# Editing an antibody Fv against a HicB-like antitoxin

The site on this target, a HicB-like antitoxin domain-containing protein from Eubacteriales, posed a problem of mixed chemistry. An acidic loop adjoined strands bearing both polar and nonpolar side chains, while a helix mingled charged and aliphatic residues. A binder had to cover the nonpolar surface while compensating polar groups for the water they lost.

Target sequence: MHKYEFPVLIERDEDGVYIGTVPSLRGCHSQTKTVPTLLKRIKEAILLCLEVEKEVPHLKFVGLQEVEVTAK

Starting Fv: VH: QVQLVQSGAEVKKPGSSVKVSCKASGYTLRRYDMHWVRQAPGQGLEWIGYIYRKAGALEYNQKFKDKATITADESTNTAYMELSSLRSEDTAVYYCARIRVGKDYWGQGTLVTVSS VL: DIQMTQSPSTLSASVGDRVTITCSASSSVSELHWYQQKPGKAPKLLIYTIDNLASGVPARFSGSGSGTEFTLTISSLQPDDFATYYCHQYSVRGSTFGQGTKVEVK

Predicted starting complex, target first:
């Protein structure tokens, strides 16, 4: 048994759907109507992605920050 | 509003290839899954694969992994599916679809006919 | 790959009948959906995630089940409901449709 912790980016689209992505695992995502369901489904997605992932990045998660910019 | 408009019907010879397009409007293609599904005449639905640029996902049904190539061009908001080494059993209607959570959008379908 | 087996393959029914279609998965699934398809048309989503009605779907449709066994029920069949029905499982690694159940006029 190997315990892992993965950062999950959770976003909400214009239709109110929650979208979870796991930046450190290529292709790992889930889309659901609620956050509790998203966390359950993203665990399933993580396990499936780990089955085919040859190497898991060894970067330590520090944080996620929103940075405001004005362009054009 | 979301629309998926596919390229027109194709008639192809065995051994050739075909590339079906699916132009998305009303949303940015990279933000959602895009699936490809086929249906041979009188048969059920078969899932081919999907692409999801935001998450970096590209997955194929094992049956189709040496047959189909799924891509997306974000600059034109268009997804593509290319079929190679066509055989008569590849004759089917091919759909693109944005599916999974509560509200699906399907393209109109593209008939690909493979005959001598 | 997860296999999805529907039962029955064909069902003859009359308007007003209660119709039940089952879907059996080769292993446990949590994202199970139901689709309706009429000839010449793209599939239409009816039920998502086992038991949630999709937008605009009449309340006579319902879904249930868990694990490997799932059911689509039409409580009182209407003329518009003669069609083929598919169950569909999804995961981040791929998806599978059942072979379909055709509901036809008795």
């Amino acid at each position: 048994m190997h315990k892992y912790e993965f950062p999950v980016l959770i976003e909400r689209d214009e239709d109110g759907v929650y979208i979870g992505t796991v930046p450190s695992l290529r292709g790992c995502h889930s889309q659901t109507k609620t956050v509790p369901t998203l966390l359950k489904r993203i665990k399933e997605a993580i396990l499936l992605c780990l089955e085919v992932e040859k190497e898991v990045p060894h970067l330590k998660f520090v944080g996620l920050q929103e940075v405001e910019v004005t362009a054009k | 509003q979301v629309q998926l408009v596919q390229s027109g019907a194709e008639v192809k010879k065995p051994g050739s290839s075909v590339k079906v397009s699916c132009k998305a409007s009303g949303y940015t293609l990279r933000r959602y899954d895009m699936h490809w599904v086929r249906q041979a005449p009188g048969q059920g639905l078969e899932w081919i694969g999907y692409i999801y640029r935001k998450a970096g996902a590209l997955e194929y049904n094992q049956k189709f992994k040496d047959k189909a190539t799924i891509t997306a061009d974000e600059s034109t908001n268009t997804a593509y599916m290319e079929l190679s080494s066509l055989r008569s059993e590849d004759t089917a209607v091919y759909y693109c679809a944005r599916i999974r959570v509560g509200k699906d959008y399907w393209g109109q379908g593209t008939l690909v006919t493979v005959s001598s | 790959d997860i296999q999805m087996t529907q039962s029955p393959s064909t069902l003859s029914a009359s308007v007003g009948d209660r119709v039940t279609i089952t879907c059996s998965a080769s292993s446990s699934v949590s994202e199970l959906h139901w689709y309706q398809q009429k000839p010449g048309k793209a599939p239409k989503l009816l039920i998502y995630t086992i038991d949630n009605l999709a937008s605009g779907v009449p309340a006579r449709f319902s879904g249930s089940g868990s694990g490997t066994e799932f059911t689509l029920t039409i409580s009182s069949l209407q003329p518009d409901d003669f069609a083929t029905y598919y169950c569909h499982q999804y995961s981040v690694r791929g998806s599978t449709f059942g072979q379909g159940t055709k509901v036809e006029v008795k």

All structures and binding outcomes were computational predictions, not experimental measurements. Binder residues are labeled HC (heavy chain) or LC (light chain) and numbered sequentially along each chain. Each variant was made from, and compared with, the current lead, initially the starting Fv.

## LC S91N

LC S91N, in CDR-L3, was superior by the score and became the current lead. Serine had only grazed target L48, whereas the longer asparagine packed against it. Fuller coverage of this helix residue may have outweighed the loss of a hydrogen bond between HC D33 and target Q31.

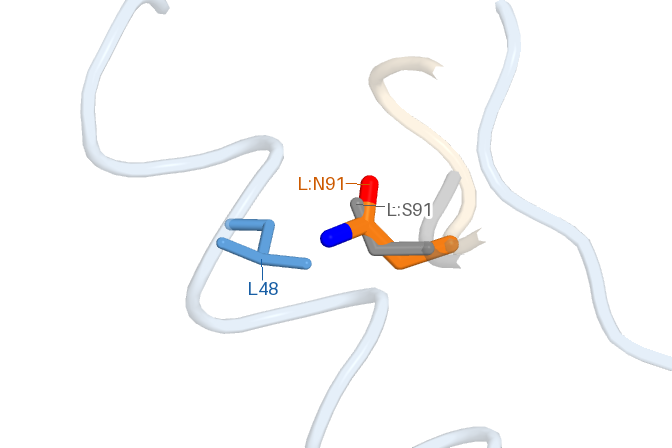
LC S91N beside target L48, with the old side chain gray, the new one orange and the target residue blue. The close-ups each come from a single predicted structure, whose polar contacts are dashed; the text goes by what most predictions agree on, which may be fewer bonds.

## HC Y52F

The CDR-H2 edit HC Y52F also proved superior by the score and was carried forward. Both rings lay against target H29, suggesting that the hydroxyl was dispensable and perhaps costly to desolvate. Elsewhere, LC R93 gained a hydrogen bond to the backbone of target L48.

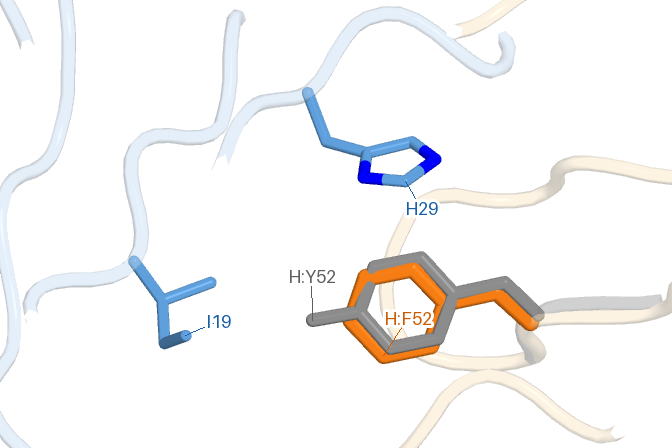
HC Y52F with target I19 and H29.

## HC G102M

HC G102M, in CDR-H3, was inferior by the score and was not kept. Methionine packed against target K33, which glycine had scarcely reached. The added contact did not explain the result.

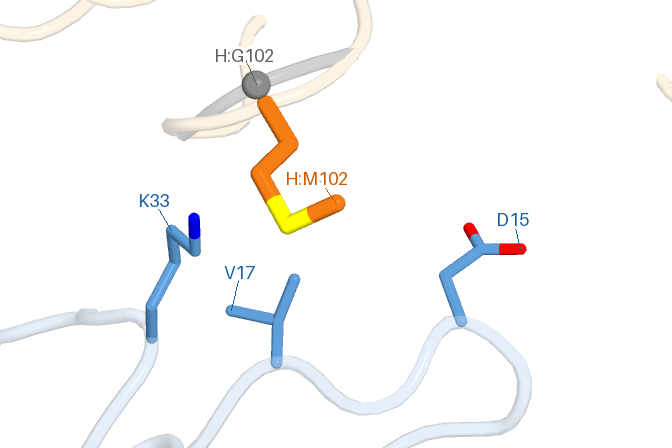
HC G102M near target D15, V17 and K33.

## LC V92L

By the score, the CDR-L3 edit LC V92L was inferior to the current lead. Valine had nestled among target C28, H29, A45, L48 and C49, and leucine lost the cysteine contacts. LC N91 also left target L48, and LC S30 lost its hydrogen bond to target E44. The longer side chain probably fitted this recess poorly and displaced its neighbors.

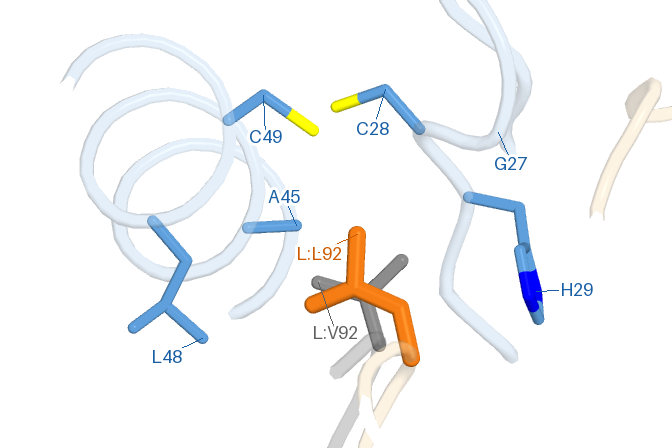
LC V92L among target G27, C28, H29, A45, L48 and C49.

## HC D33L

HC D33L, in CDR-H1, gave a variant far inferior by the score. Aspartate had lightly touched target H29 and Q31, while leucine packed against the histidine. HC R100 gained a salt bridge to target D15 but left target I19, the HC V101 backbone lost its hydrogen bond to target Q31, and LC V92 left target C28. A nonpolar group beside these polar strand residues may have unsettled the surrounding interface.

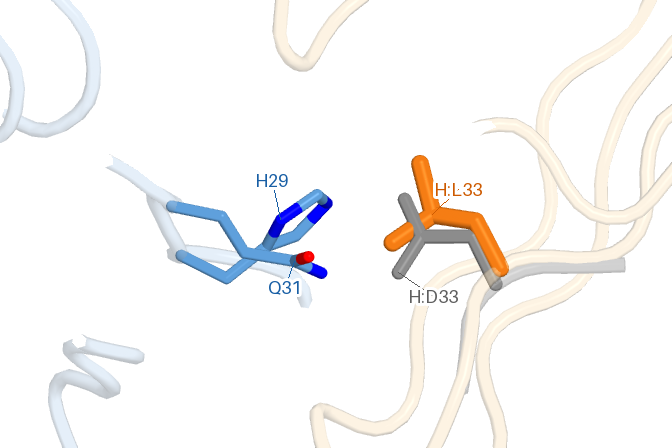
HC D33L facing target H29 and Q31.

## HC D33S/F52S/A55I/R100V

Spanning all three heavy-chain CDRs, HC D33S/F52S/A55I/R100V was far inferior by the score. The complex could not be modeled reliably. In the current lead, HC F52 and A55 had covered target H29, and HC R100 had paired with target D13. Removing the ring and the charge, or crowding the alanine site, could each have contributed.

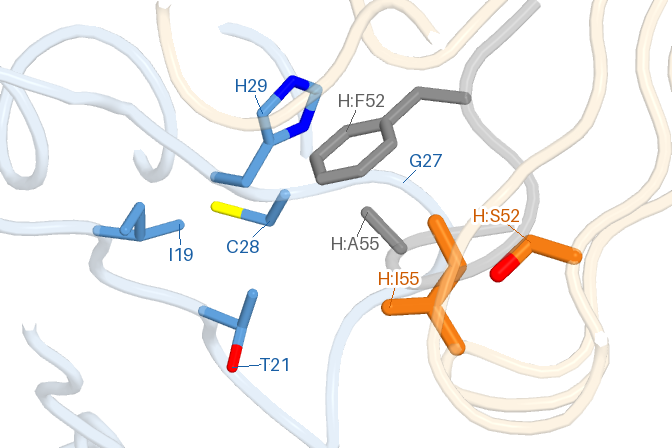
HC F52S/A55I with target I19, T21, G27, C28 and H29.

## HC Y32F/A55P/R100K and LC Y48V

Combining the CDR edits HC Y32F/A55P/R100K with the framework edit LC Y48V was far inferior by the score. HC F32 lacked the hydroxyl for hydrogen bonding to target E14, and HC P55, with no amide hydrogen, lost the backbone bond to target G27. HC K100 paired with target D13 and D15 but gave up arginine's contacts with target I19 and Q31, while LC V48 fell short of target K33. New polar contacts elsewhere apparently did not compensate, though no single cause was isolated.

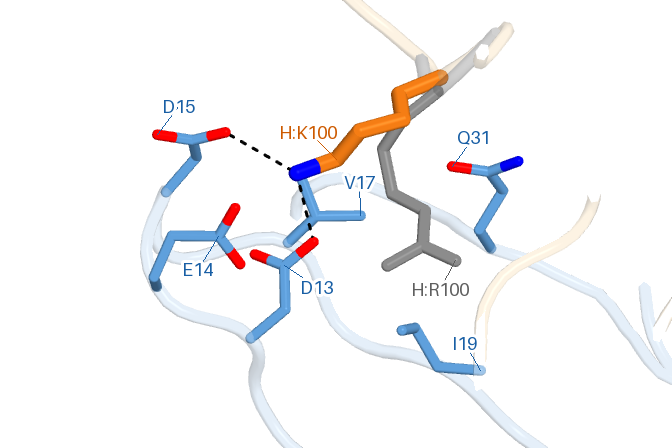
HC R100K with target D13, E14, D15, V17, I19 and Q31.

## HC F52L/K54R/I99V/G102R

The variant carrying HC F52L/K54R/I99V/G102R, in CDR-H2 and CDR-H3, was inferior by the score. HC L52 still covered target H29, HC R54 retained the salt bridge to target E11, and HC R102 bonded to the backbone of target D15. However, the backbone hydrogen bond from HC position 99 to target Q31 disappeared, as did the pairing of HC R98 with target D15. A shifted CDR-H3 was one plausible cause.

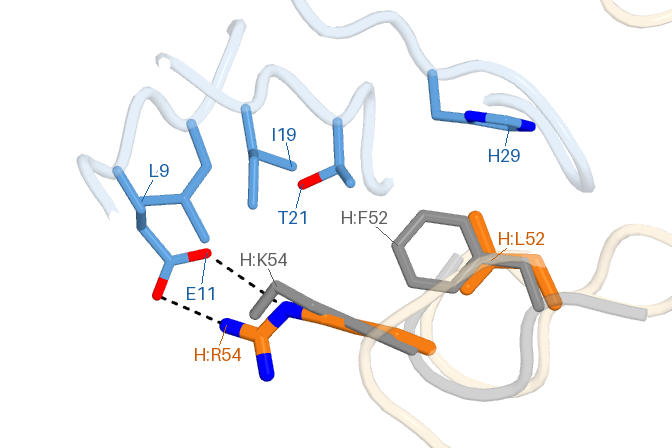
HC F52L/K54R alongside target L9, E11, I19, T21 and H29.

## HC G102V

HC G102V, in CDR-H3, was inferior by the score, leaving the current lead in place. Glycine's glancing contact with target K33 gave way to valine packing against target V17. The LC S30 backbone gained a hydrogen bond to target R41, but HC K103 lost its salt bridge to target D15 and LC V92 left target C28. These losses may have outweighed the gains.

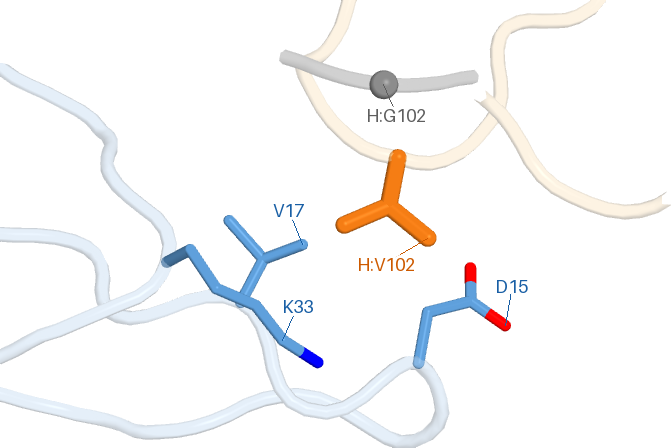
HC G102V near target D15, V17 and K33.

## HC K54V/A57L and LC S30R/Y48L

With HC K54V/A57L and LC S30R/Y48L together, the design was far inferior by the score. No dependable binding geometry emerged. The edits removed the CDR-H2 lysine that had paired with target E11 and put a CDR-L1 arginine where serine had touched target R41. Lost attraction and new repulsion were possible causes, inseparable here from the effects of the two leucines.

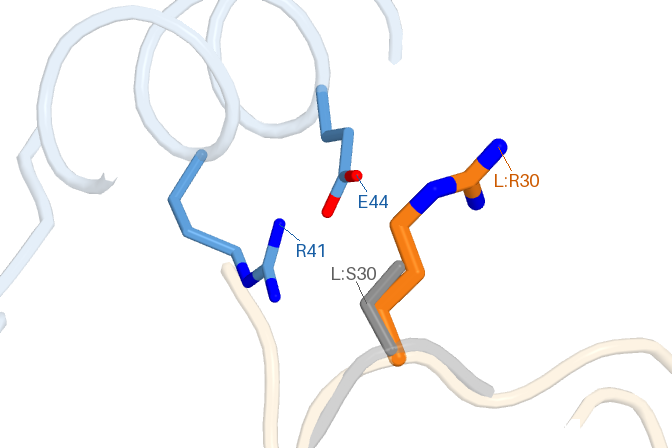
LC S30R, laid onto the earlier design's pose, with target R41 and E44.

## HC G56N/A57G/R98F and LC R93Y

HC G56N/A57G/R98F with LC R93Y was far inferior by the score. Aromatic rings replaced arginines in both CDR3 loops, removing salt bridges from HC R98 to target D15 and from LC R93 to target E51. LC Y93 packed against target L48, C49 and V52, but HC G57 hardly reached target G27 and HC Y50 lost its hydrogen bond to target H29. The extra helix packing seemingly could not offset the combined losses.

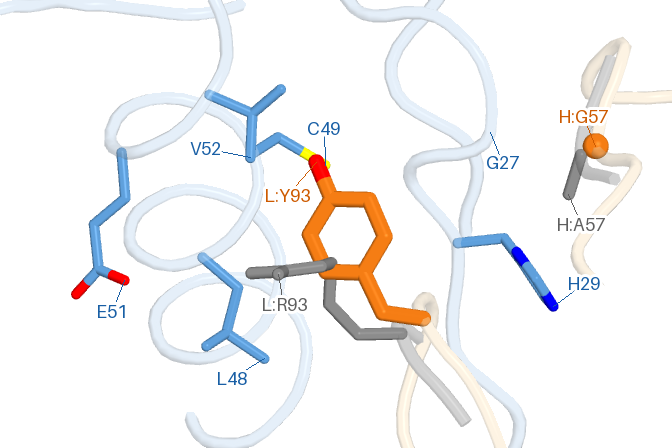
LC R93Y and HC A57G with target G27, H29, L48, C49, E51 and V52.

## LC Y48L

On its own, the framework edit LC Y48L was far inferior by the score. Leucine packed against target K33 as tyrosine had, so the local contacts did not explain so large an effect. More distant rearrangement may have mattered: HC Y32 switched from target E14 to D13, HC R98 lost target D15, and HC R100 left target I19.

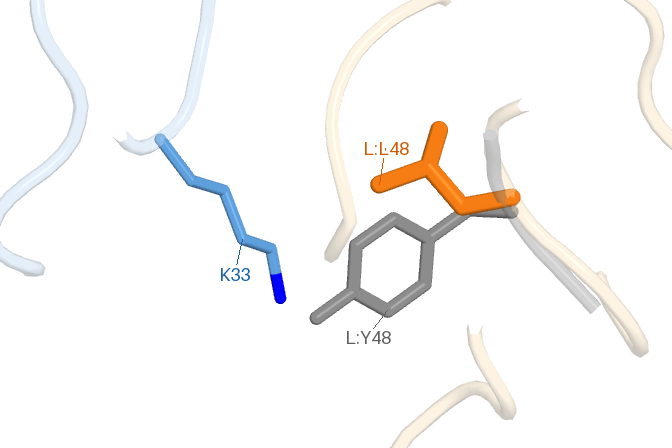
LC Y48L beside target K33.

## HC G102M/D104I and LC N52E/S95G

HC G102M/D104I with LC N52E/S95G was superior by the score, and all four edits entered the current lead. In CDR-L2, LC E52 formed a salt bridge with target K33, where asparagine had made no stable contact. HC M102 packed against target V17 and HC V101 against target K33, although HC R98 lost its salt bridge to target D15. HC position 104 and LC position 95 had no lasting target contact before or after.

The new charge pair was a plausible contributor but was never isolated. Because HC G102M alone had been inferior, the benefit appeared to depend on the accompanying edits.

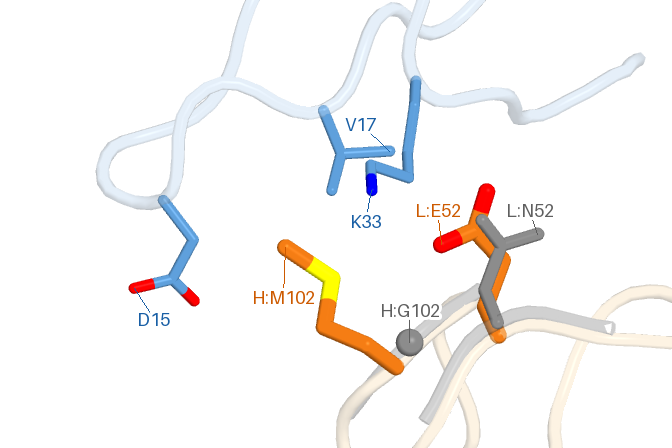
HC G102M and LC N52E with target D15, V17 and K33.

## HC D33E/Y50G and LC S30G/R93L

Against the new lead, HC D33E/Y50G with LC S30G/R93L was far inferior by the score. HC E33 hydrogen-bonded to target H29 as well as Q31, and LC L93 preserved packing against target L48. The glycines, however, erased the contacts of HC Y50 with target H29 and of LC S30 with target R41 and E44. Those losses offered a likely, though unisolated, explanation.

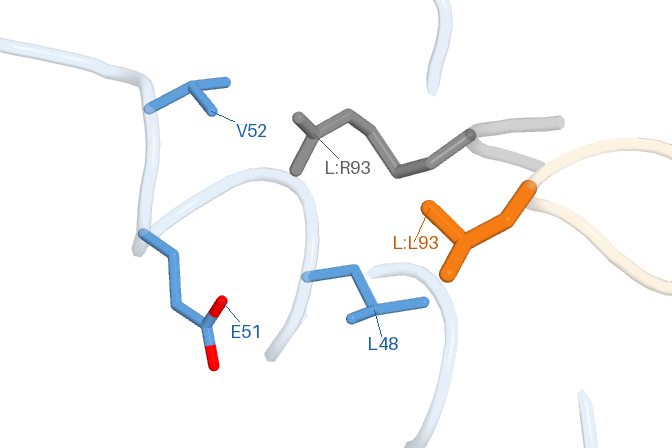
LC R93L near target L48, E51 and V52.

## HC F52Y/G56A/A57R and LC V92T

The CDR-H2 edits HC F52Y/G56A/A57R, joined by LC V92T, were far inferior by the score. HC R57 hydrogen-bonded to the backbone of target R26, and LC T92 to that of target G27 and H29. Yet threonine lost valine's packing against target C28, L48 and C49, suggesting that polarity suited this recess poorly. The variant also reversed the favorable HC Y52F edit, so the cost may have been shared.

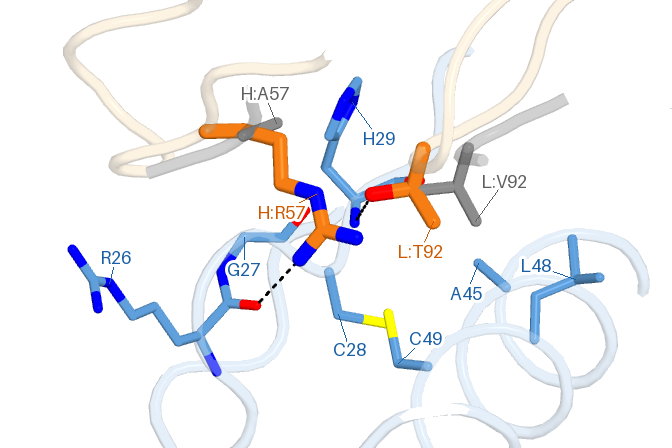
LC V92T and HC A57R among target R26, G27, C28, H29, A45, L48 and C49.

## HC D33Y

HC D33Y, in CDR-H1, was far inferior by the score. Aspartate had hydrogen-bonded to target Q31 in the current lead, whereas the tyrosine variant could not be placed on the target with confidence. Together with HC D33L, this suggested little tolerance for a bulky, uncharged replacement.

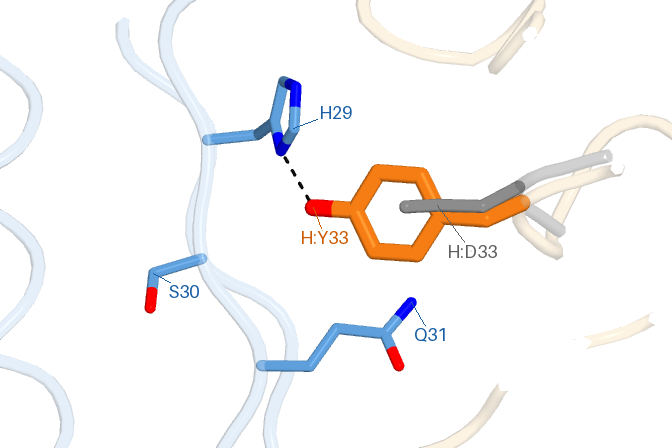
HC D33Y with target H29, S30 and Q31.

## LC Y48S

By the score, the framework edit LC Y48S was inferior and was not kept. Tyrosine had both packed against and hydrogen-bonded to target K33, while serine made no persistent contact. Hydrogen bonds to target Q31 also rearranged, with those from HC D33 and R100 lost and one from the HC V101 backbone gained. Since neither serine nor leucine replaced it well, tyrosine's combination of ring and hydroxyl probably mattered.

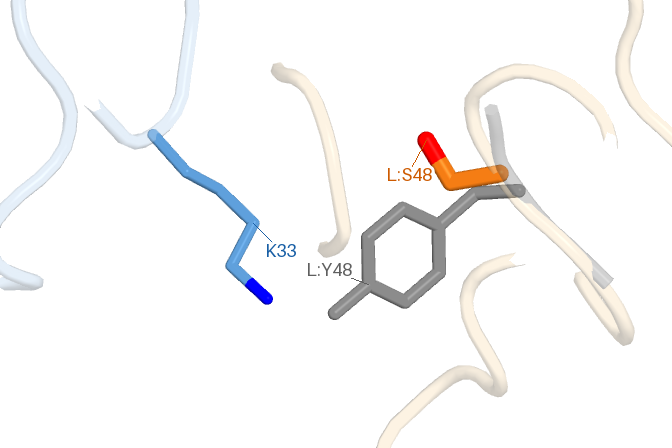
LC Y48S beside target K33.

## The resulting design and what the target favored

The best design combined HC Y52F/G102M/D104I with LC N52E/S91N/S95G. It was far superior to the starting Fv by the score, and its interface was predicted with confidence.

Final Fv: VH: QVQLVQSGAEVKKPGSSVKVSCKASGYTLRRYDMHWVRQAPGQGLEWIGYIFRKAGALEYNQKFKDKATITADESTNTAYMELSSLRSEDTAVYYCARIRVMKIYWGQGTLVTVSS VL: DIQMTQSPSTLSASVGDRVTITCSASSSVSELHWYQQKPGKAPKLLIYTIDELASGVPARFSGSGSGTEFTLTISSLQPDDFATYYCHQYNVRGGTFGQGTKVEVK

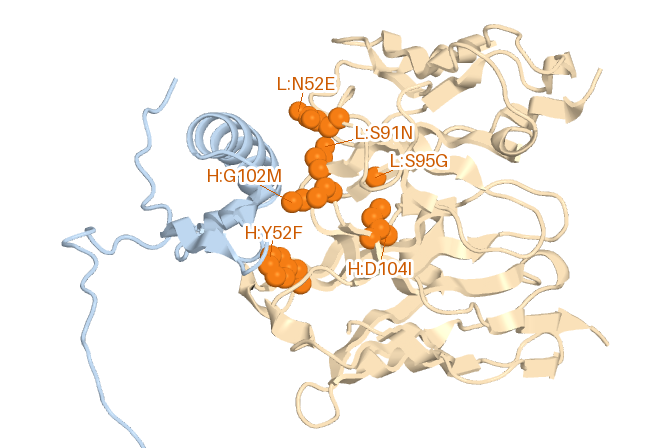
The final complex, with the target pale blue, the binder pale orange and side chains that differ from the start as orange spheres.

The predictions favored complementary charges around a closely fitted center. Basic HC K54, R100, R31 and K103 met target E11, D13, E14 and D15, respectively, while acidic LC E52 and E31 met target K33 and R41. Aromatic HC Y50 and F52 covered target H29, small HC A55 and A57 lay against target G27, and compact, polar HC D33 bonded to target Q31. Nonpolar HC V101 and M102 covered target V17, and tyrosine at LC position 48 suited target K33. Along the helix, the preferred arrangement had LC V92 in the nonpolar recess, LC N91 against target L48 and LC S30 bonded to target E44.

The predictions disfavored bulky uncharged residues at HC position 33, leucine at LC position 92, replacement of LC Y48, and enlargement of HC G102 alone. Combined edits argued, less specifically, against removing salt bridges or trimming contact residues to glycine. An added contact often failed to improve predicted binding when established contacts were lost with it.